User: A tryptophan in a loop, with acidic residues close by in the sequence, marks this site on the antitoxin SocA-like Panacea domain-containing protein from Methanobacteriaceae.

The target sequence is: MEVNTKKMKELMHYIIDRCGHKNNVEKTVLYKILYFSDFDYFELNEKSITNETYQKYPRGPVPIHFDELKNELISENKITEEIQHVFPGSKHKKFNYYSNTSSKIQYINNDEIKVIEVVINKLSKMNARQISEYSHKDMPWRVAWEYDDLEYEFVFYRSEPYSVRDN

The starting minibinder, 78 residues long, is: MTPEERERKRRYLLKMLRARFVKFEDTVGDIAAGADNPRNQAIKARLVSRFREAYDEYVALFGLPSEEVQAQYRRVMS

Predicted starting complex, target first:
């Protein structure tokens, strides 16, 4: 099933507007808030918010359409990308995103927003190292081979504290 | 079934075996840590049945899996 581009762009913009101002909320943290929003919603409703494909990377789940859609949001003047070197002289870069406008919700519904807000409140406090370690213990990531797609249905094998269902 | 479809099914069954084994081990650990109750015993019993089901399907289609998966089977059935 193809990614819902309109929902994915709205979700990205919404998260950035809500918590992009926090220095700890850089690209890696955004990836995980996106992942857990879609996978937690799937656990509750047996469908995702965006239909995005996430892949298993060493630092955790990675949404495969993020860079393309991020560039669209920038061209529409909805967000700004800030790139910094981790240290002076370092080749490692840190990517932060700031919202230029208030996010508008047209395609995402109220039930989806409830799940997204729970995820933001739980995860926006974590830095890249913490959130990567957290994501490595989630069942969809644990059962996948490196660089494979993460299968949504393995949320039904989650244990505490990852399971969002009451069973 | 095409070779590609067959390989996709094989990989999917291996992911399912891994998920059911990991969840079984998590549940056994919870029971050992003091959460030995009818709900967790029921979850454990269901996982034994579900793991066997996936294992039998894999063997029927592809033959014996890796030694690691065979060891997991013995552990689950013990």
């Amino acid at each position: 099933m193809e990614v819902n581009t309109k929902k994915m762009k709205e979700l990205m913009h919404y998260i950035i507007d809500r918590c992009g101002h926090k220095n700890n909320v850089e690209k890696t943290v955004l990836y995980k808030i996106l992942y857990f929003s879609d996978f937690d919603y799937f656990e509750l409703n047996e469908k995702s918010i965006t239909n995005e494909t996430y892949q298993k990377y060493p630092r955790g789940p990675v949404p495969i359409h993020f860079d393309e859609l991020k560039n669209e949001l920038i061209s529409e003047n909805k967000i700004t990308e800030e790139i910094q070197h981790v240290f002076p002289g370092s080749k490692h870069k840190k990517f932060n995103y700031y919202s230029n406008t208030s996010s508008k919700i047209q395609y995402i519904n109220n039930d989806e927003i409830k799940v997204i807000e729970v995820v933001i409140n739980k995860l926006s406090k974590m830095n890249a190292r913490q959130i990567s370690e957290y994501s490595h213990k989630d069942m969809p990531w644990r059962v996948a081979w490196e660089y494979d797609d993460l299968e949504y249905e393995f949320v039904f094998y989650r244990s505490e504290p990852y399971s969002v269902r009451d069973n | 079934m095409t070779p590609e479809e067959r390989e996709r099914k094989r990989r999917y069954l291996l992911k399912m075996l891994r998920a059911r084994f990991v969840k079984f081990e998590d549940t056994v650990g919870d029971i050992a840590a003091g959460a030995d109750n009818p709900r967790n015993q029921a979850i454990k019993a269901r996982l034994v049945s579900r793991f066997r089901e996936a294992y039998d399907e894999y063997v029927a289609l592809f033959g014996l899996p890796s030694e690691e998966v065979q060891a997991q089977y013995r552990r689950v059935m013990s």

How do the two meet?

Expert: Every structure here is modeled, and every verdict on binding is a prediction rather than a measurement. The tryptophan is the target's W145. All residues discussed from position 139 upward belong to the target, and the lower numbers belong to the binder.

The binder's first helix supplies nearly all the contacts. R11, L14 and K15 gather around W145, while R11 and K15 also form salt bridges with the acidic stretch of the same loop. M16 and A19 lie against F154 and Y157 in a target helix, and farther along, D26 pairs with R142.

User: What does the first trial, K23S, do?

Expert: It is predicted to impair binding. K23, on the first helix, rests against Y157 and hydrogen-bonds to S159 and the backbone of R158. Serine only grazes M139 and Y157, so it seems to give up lysine's reach with little in return. The starting sequence remains the working design.

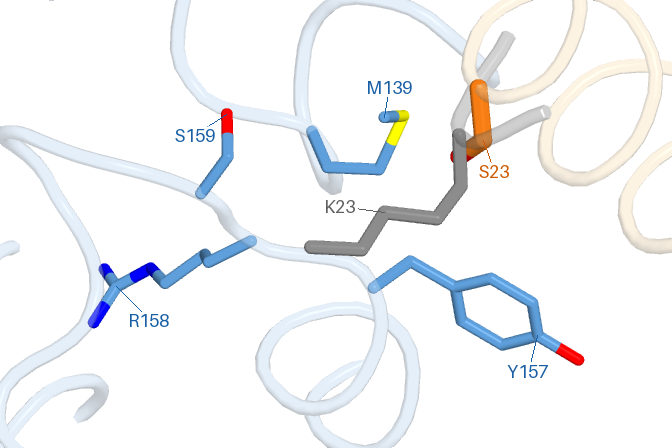
K23S is shown near the target's M139, Y157, R158 and S159, with the old side chain gray, the new one orange and target residues blue. Throughout, dashed lines are the polar contacts of just the one model drawn; the text goes by what most predictions agree on, which may be fewer bonds.

User: How does Y12H+K15Y+A19W fare?

Expert: The calculation strongly disfavors it, and it is dropped. Beforehand, Y12 hydrogen-bonds to E153, K15 forms salt bridges with D148 and E151, and A19 sits against F154 and Y157. The mutant cannot be placed reliably, so its contacts are unknown. Lost charge at 15 and crowding at 19 are plausible causes, but neither is isolated.

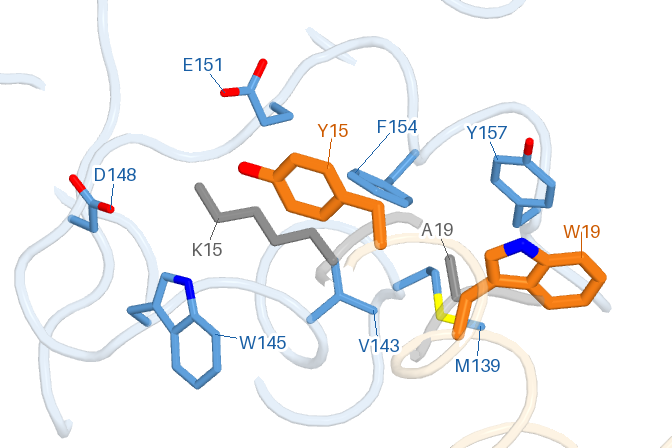
K15Y and A19W are shown with target residues including W145, D148, E151, F154 and Y157.

User: What about R11E?

Expert: This mutation is predicted to be harmful and is not kept. R11 lies against W145 and forms a salt bridge with D148, whereas glutamate makes no lasting contact. L14 and K15 also lose their hold on W145. A negative charge is probably unwelcome so near D148.

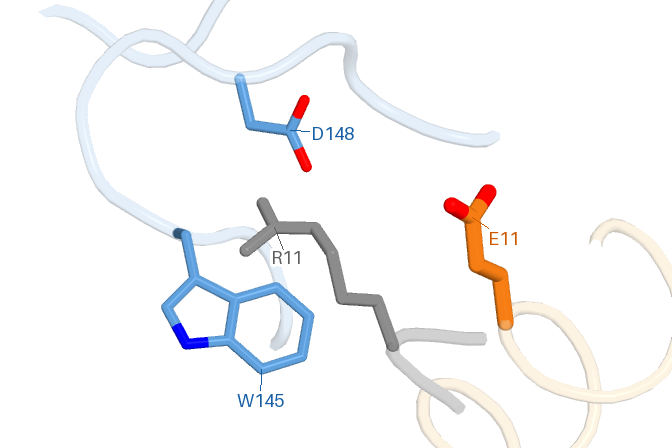
R11E is shown beside the target's W145 and D148.

User: And R11H, at the same position?

Expert: R11H is predicted to improve binding, and it enters the working design. Histidine keeps the W145 contact and trades the salt bridge for packing and a hydrogen bond with D148. Nearby, Y12 gains contact with E151 and F154, and K15 settles against E151. A compact polar ring appears to suit the tryptophan and the aspartate at once.

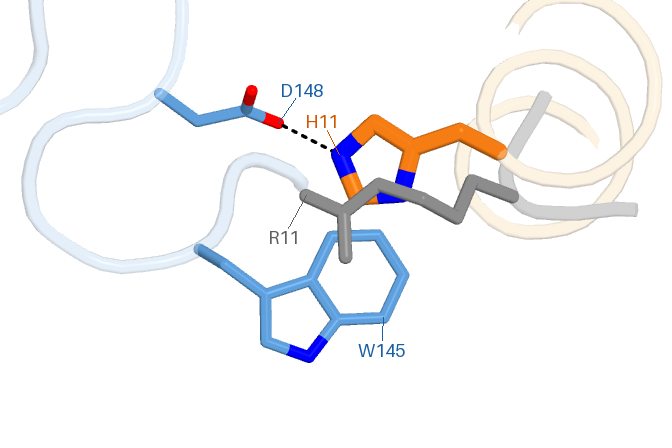
R11H is shown beside the target's W145 and D148.

User: What happens with A19W+K23M+L47W?

Expert: The combination is predicted to be very harmful and is set aside. It alters A19 against F154 and Y157, the hydrogen-bonding K23, and L47, which just brushes Y157 from the second helix. No dependable bound arrangement emerges. Tryptophan may be too large for the alanine's space, although the other mutations could contribute.

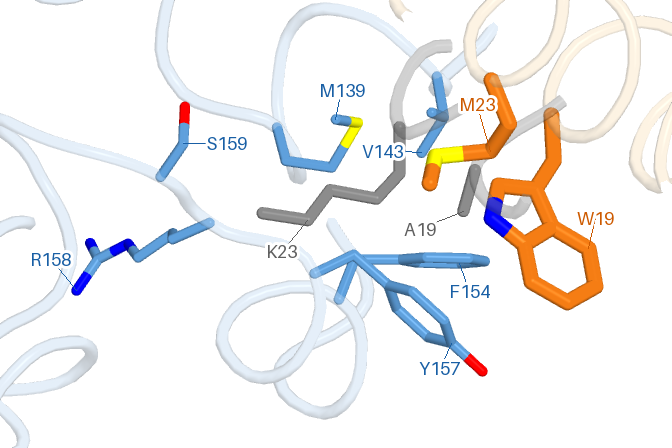
A19W and K23M are shown with target residues including F154, Y157, R158 and S159.

User: How does H11N compare with the working design?

Expert: It is disfavored by the calculation, so H11 stays. Asparagine only skims W145 and loses histidine's contacts with D148, while K15 loses a hydrogen bond to the D149 backbone. Asparagine can form hydrogen bonds too, which suggests that histidine's ring shape or reach matters as well as its polarity.

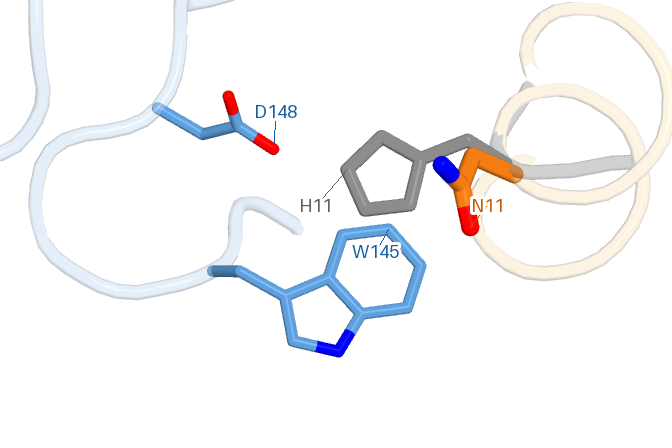
H11N is shown next to the target's W145 and D148.

User: What comes of L14M+K15Q+D26P?

Expert: Together they are predicted to impair binding, and none is kept. The binder sits differently on the target. M14 lacks leucine's contact with W145, P26 lacks the salt bridge to R142, and Q15 meets R142 and V143 instead of the acidic loop residues. Proline may also strain the helix, but the blame cannot be divided.

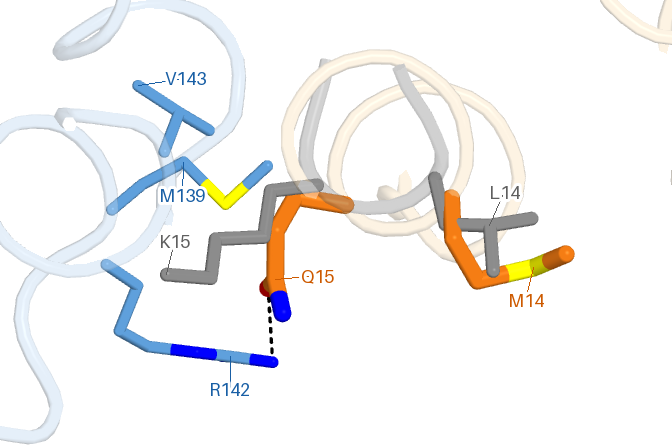
K15Q and L14M are shown near the target's M139, R142 and V143, with the old binder laid onto the new pose.

User: And L14V+A19L+R20E?

Expert: This set is heavily disfavored by the calculation and is discarded. In the working design, L14 touches W145, A19 lies against F154 and Y157, and R20 hydrogen-bonds to Y157. The mutant's placement is too uncertain to read. Extra bulk at 19 is again a suspect, alongside the charge reversal at 20 and valine's weaker preference for helices.

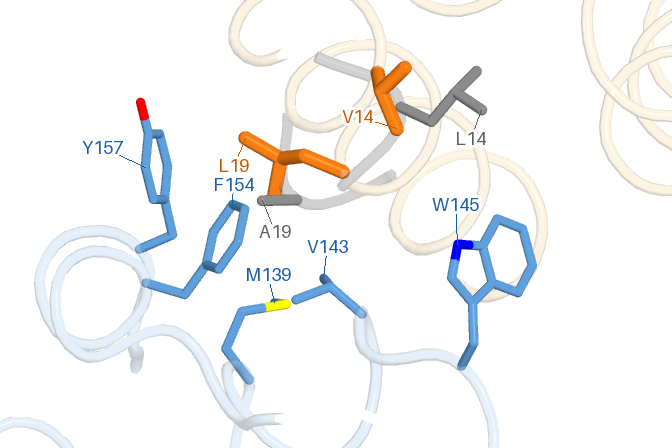
A19L and L14V are shown with the target's M139, V143, W145, F154 and Y157.

User: What is the outcome for R18Q+A19P+D26R?

Expert: It is predicted to impair binding severely, leaving the working design unchanged. R18 ordinarily hydrogen-bonds to the backbone of V143 and A144 and leans on V143 and W145. The mutant has no trustworthy bound model. On general grounds, proline at 19 could disrupt the helix, and arginine at 26 would face the like-charged R142.

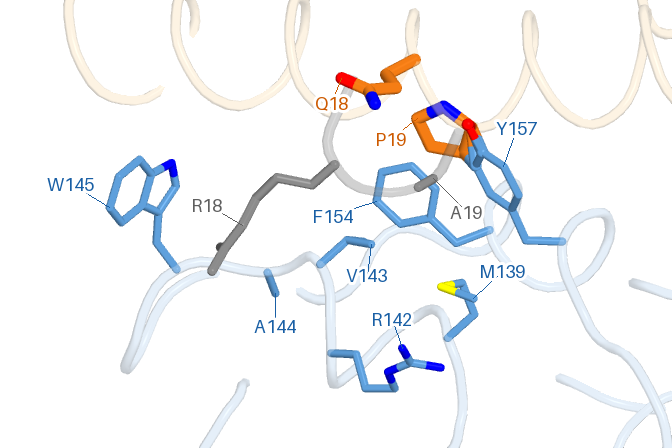
A19P and R18Q are shown with target residues including V143, A144, W145, F154 and Y157.

User: What does R18H do?

Expert: R18H is predicted to be harmless, but it offers no clear gain, so R18 stays. Histidine gives up the backbone hydrogen bonds yet still lies against V143 and W145, while contacts elsewhere come and go. That packing may matter more here than the hydrogen bonds.

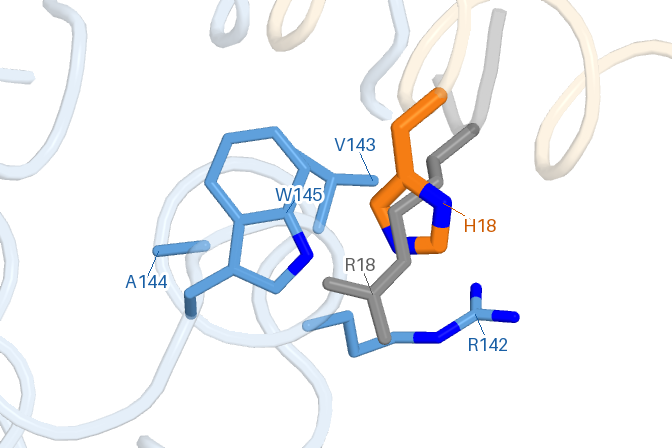
R18H is shown with the target's R142, V143, A144 and W145.

User: How about R18A+R20K+R50Q?

Expert: The calculation disfavors this trial by a wide margin, and it is not carried forward. A18 still touches V143 but loses W145 and the backbone hydrogen bonds. K20 preserves arginine's contacts with Y157, and Q50, on the second helix, loses only a faint touch there. The contacts point toward position 18, though this trial does not isolate it.

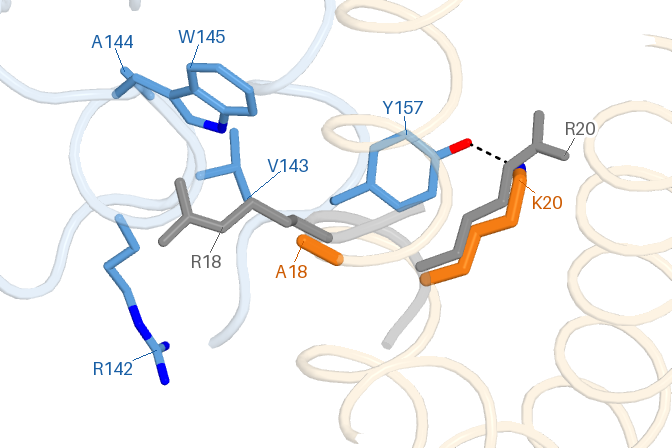
R18A and R20K are shown with the target's R142, V143, A144, W145 and Y157.

User: What is predicted for Y12I?

Expert: It is predicted to be harmful, so tyrosine stays. Y12 rests against E151 and F154 and hydrogen-bonds to E153, while isoleucine retains only the E151 contact. With neither a ring nor a hydroxyl, it probably cannot span this partly aromatic, partly acidic patch.

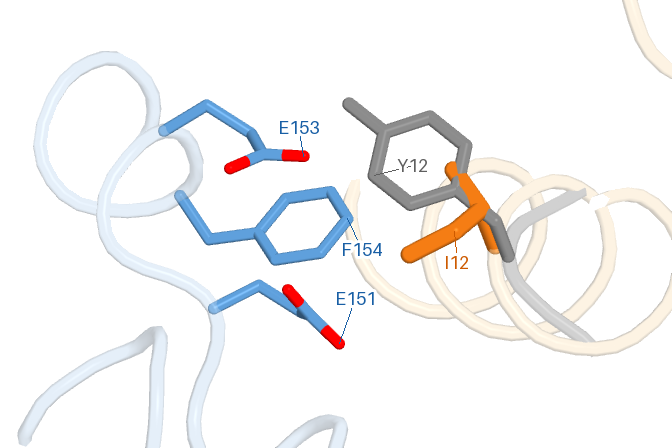
Y12I is shown near the target's E151, E153 and F154.

User: And L14H?

Expert: This mutation is predicted to be helpful, and it joins R11H in the working design. Histidine lies against W145 just as leucine does. Elsewhere, K15 gains packing with D148 and L47 with Y157, while R18 loses its hydrogen bond to A144. A ring may complement tryptophan's flat indole better, but the contacts alone do not settle the reason.

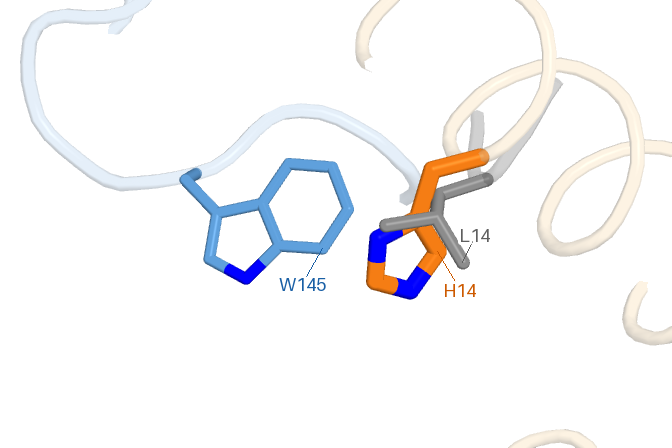
L14H is shown beside the target's W145.

User: What follows from K15E?

Expert: K15E is predicted to be very harmful and is rejected. Lysine forms salt bridges with D148 and E151, hydrogen-bonds to the D149 backbone, and lies along W145 and F154. Glutamate touches only V143. The binder shifts, and although R8 now pairs with D148, H11 lets go of it. Repulsion from the acidic loop is the likely cause.

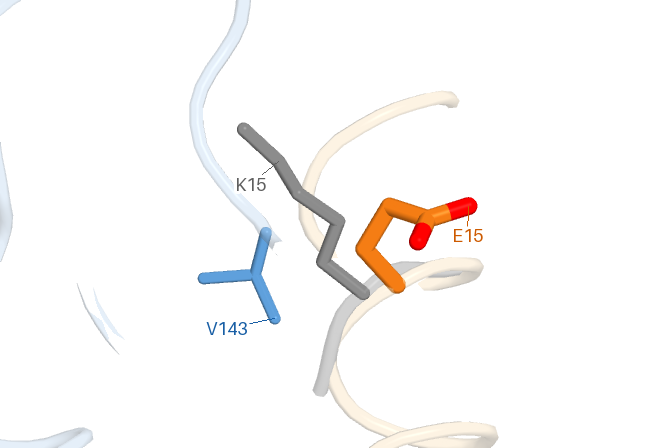
K15E is shown near the target's V143, with the old binder laid onto the new pose.

User: How does D26H do?

Expert: It is strongly disfavored by the calculation, and the working design is unchanged. The salt bridge to R142 disappears, and histidine rests against S159 instead. Toward the other end of the helix, H11 loses its contacts with D148. In this setting, the new contact apparently fails to make up for those lost.

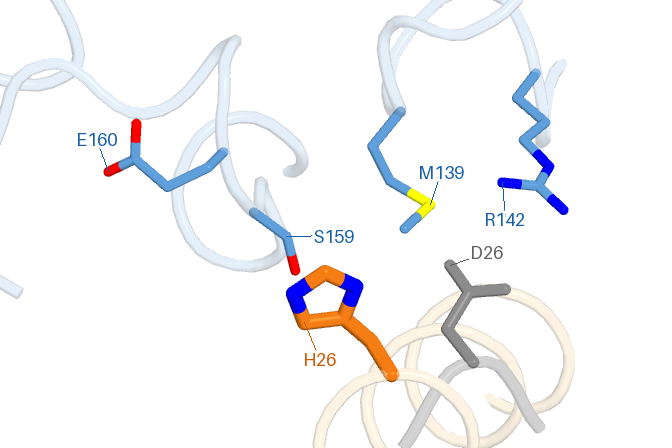
D26H is shown with the target's M139, R142, S159 and E160.

User: What about K15P?

Expert: It is predicted to impair binding greatly, so K15 stays. Proline keeps only the F154 contact, losing W145, the salt bridges and the hydrogen bond to D149. It also lacks the backbone NH that a helix relies on, so lost charge and helix strain may both contribute.

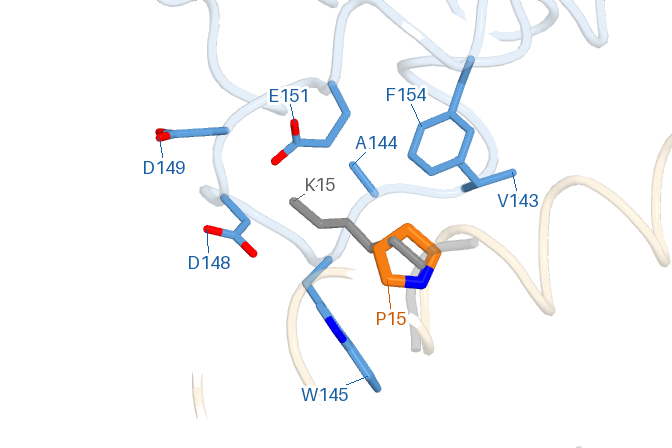
K15P is shown with target residues including W145, D148, D149, E151 and F154.

User: And R18L?

Expert: The calculation sharply disfavors it, and arginine is retained. Leucine still touches V143 but loses W145 and the hydrogen bond to the V143 backbone. Histidine also lacks that bond, yet keeps W145 and is tolerated in its own trial. The comparison suggests that a replacement here needs to reach the tryptophan.

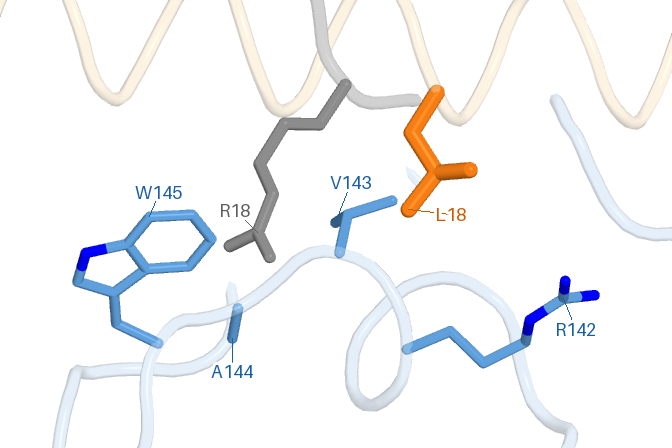
R18L is shown with the target's R142, V143, A144 and W145.

User: What does K23A+D26H+D30E do?

Expert: It is predicted to improve binding greatly, and it becomes the working design. The binder shifts. A23 nestles against M139 and F154, replacing lysine's contacts with Y157 and S159. H26 lies against M139 and R142 in place of the salt bridge, and E30 grazes S159, where D30 has no regular partner. R20 gains a salt bridge with E153 and contact with F154, while H11 parts from D148.

D26H alone is strongly disfavored, and shortening K23 to serine is disfavored too, so context matters. Perhaps a small nonpolar residue at 23 lets the helix settle where H26 can reach M139, but no single mutation can take the credit.

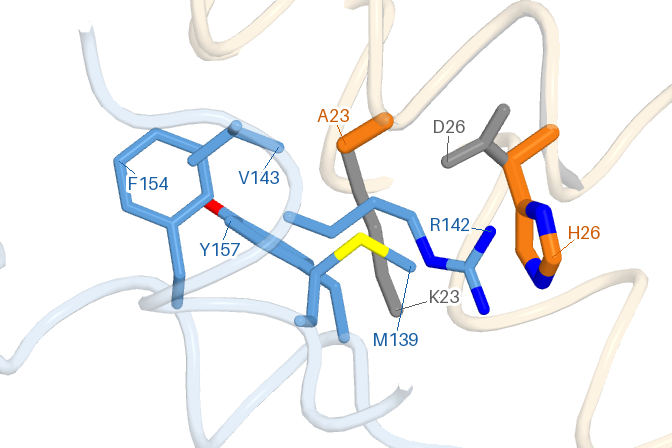
K23A and D26H are shown with the target's M139, R142, V143, F154 and Y157, with the old binder laid onto the new pose.

User: Which design comes out best overall?

Expert: The one carrying R11H+L14H+K23A+D26H+D30E. The calculation favors it far above the start, and its interface is modeled with confidence.

Its sequence is: MTPEERERKRHYLHKMLRARFVAFEHTVGEIAAGADNPRNQAIKARLVSRFREAYDEYVALFGLPSEEVQAQYRRVMS

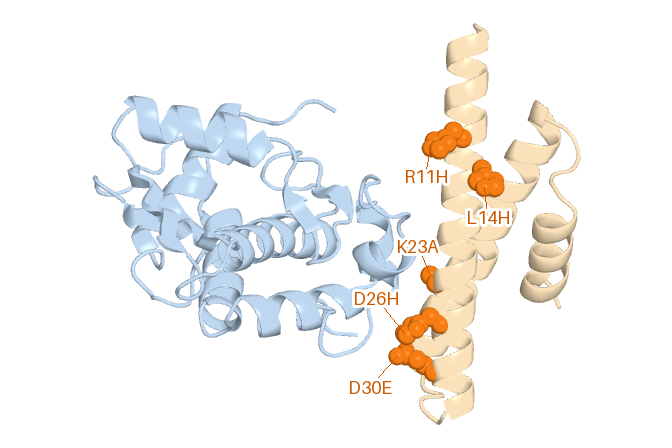
The whole final complex is shown with the target pale blue, the binder pale orange and the side chains that differ from the start as orange spheres.

User: What does this target want from a binder?

Expert: The predictions favor a helix that surrounds the target's W145 and brings positive charge to D148 and E151. The binder's K15 does both. Beside it, they favor histidine at 14 and arginine at 18, where histidine is also tolerated. Histidine is the preferred residue tried at 11, and tyrosine beats isoleucine at 12, although neither position is a main contact in the final model.

Along the target's M139, V143 and F154, the best model places nonpolar side chains: M16, A19, V22 and A23. Keeping 19 small looks prudent, though it changes only in combinations. H26 meets M139 and R142, and is favored only in company with A23 and E30. R20 and R50 pair with the target's E153, while I43, R46 and L47 on the second helix cover Y157.

The predictions argue against glutamate at 11 or 15, proline within the contact helix, leucine at 18, and combinations that put bulk at 19. They also disfavor giving up the polar contacts at 23 or 26 unless new packing around M139 takes their place.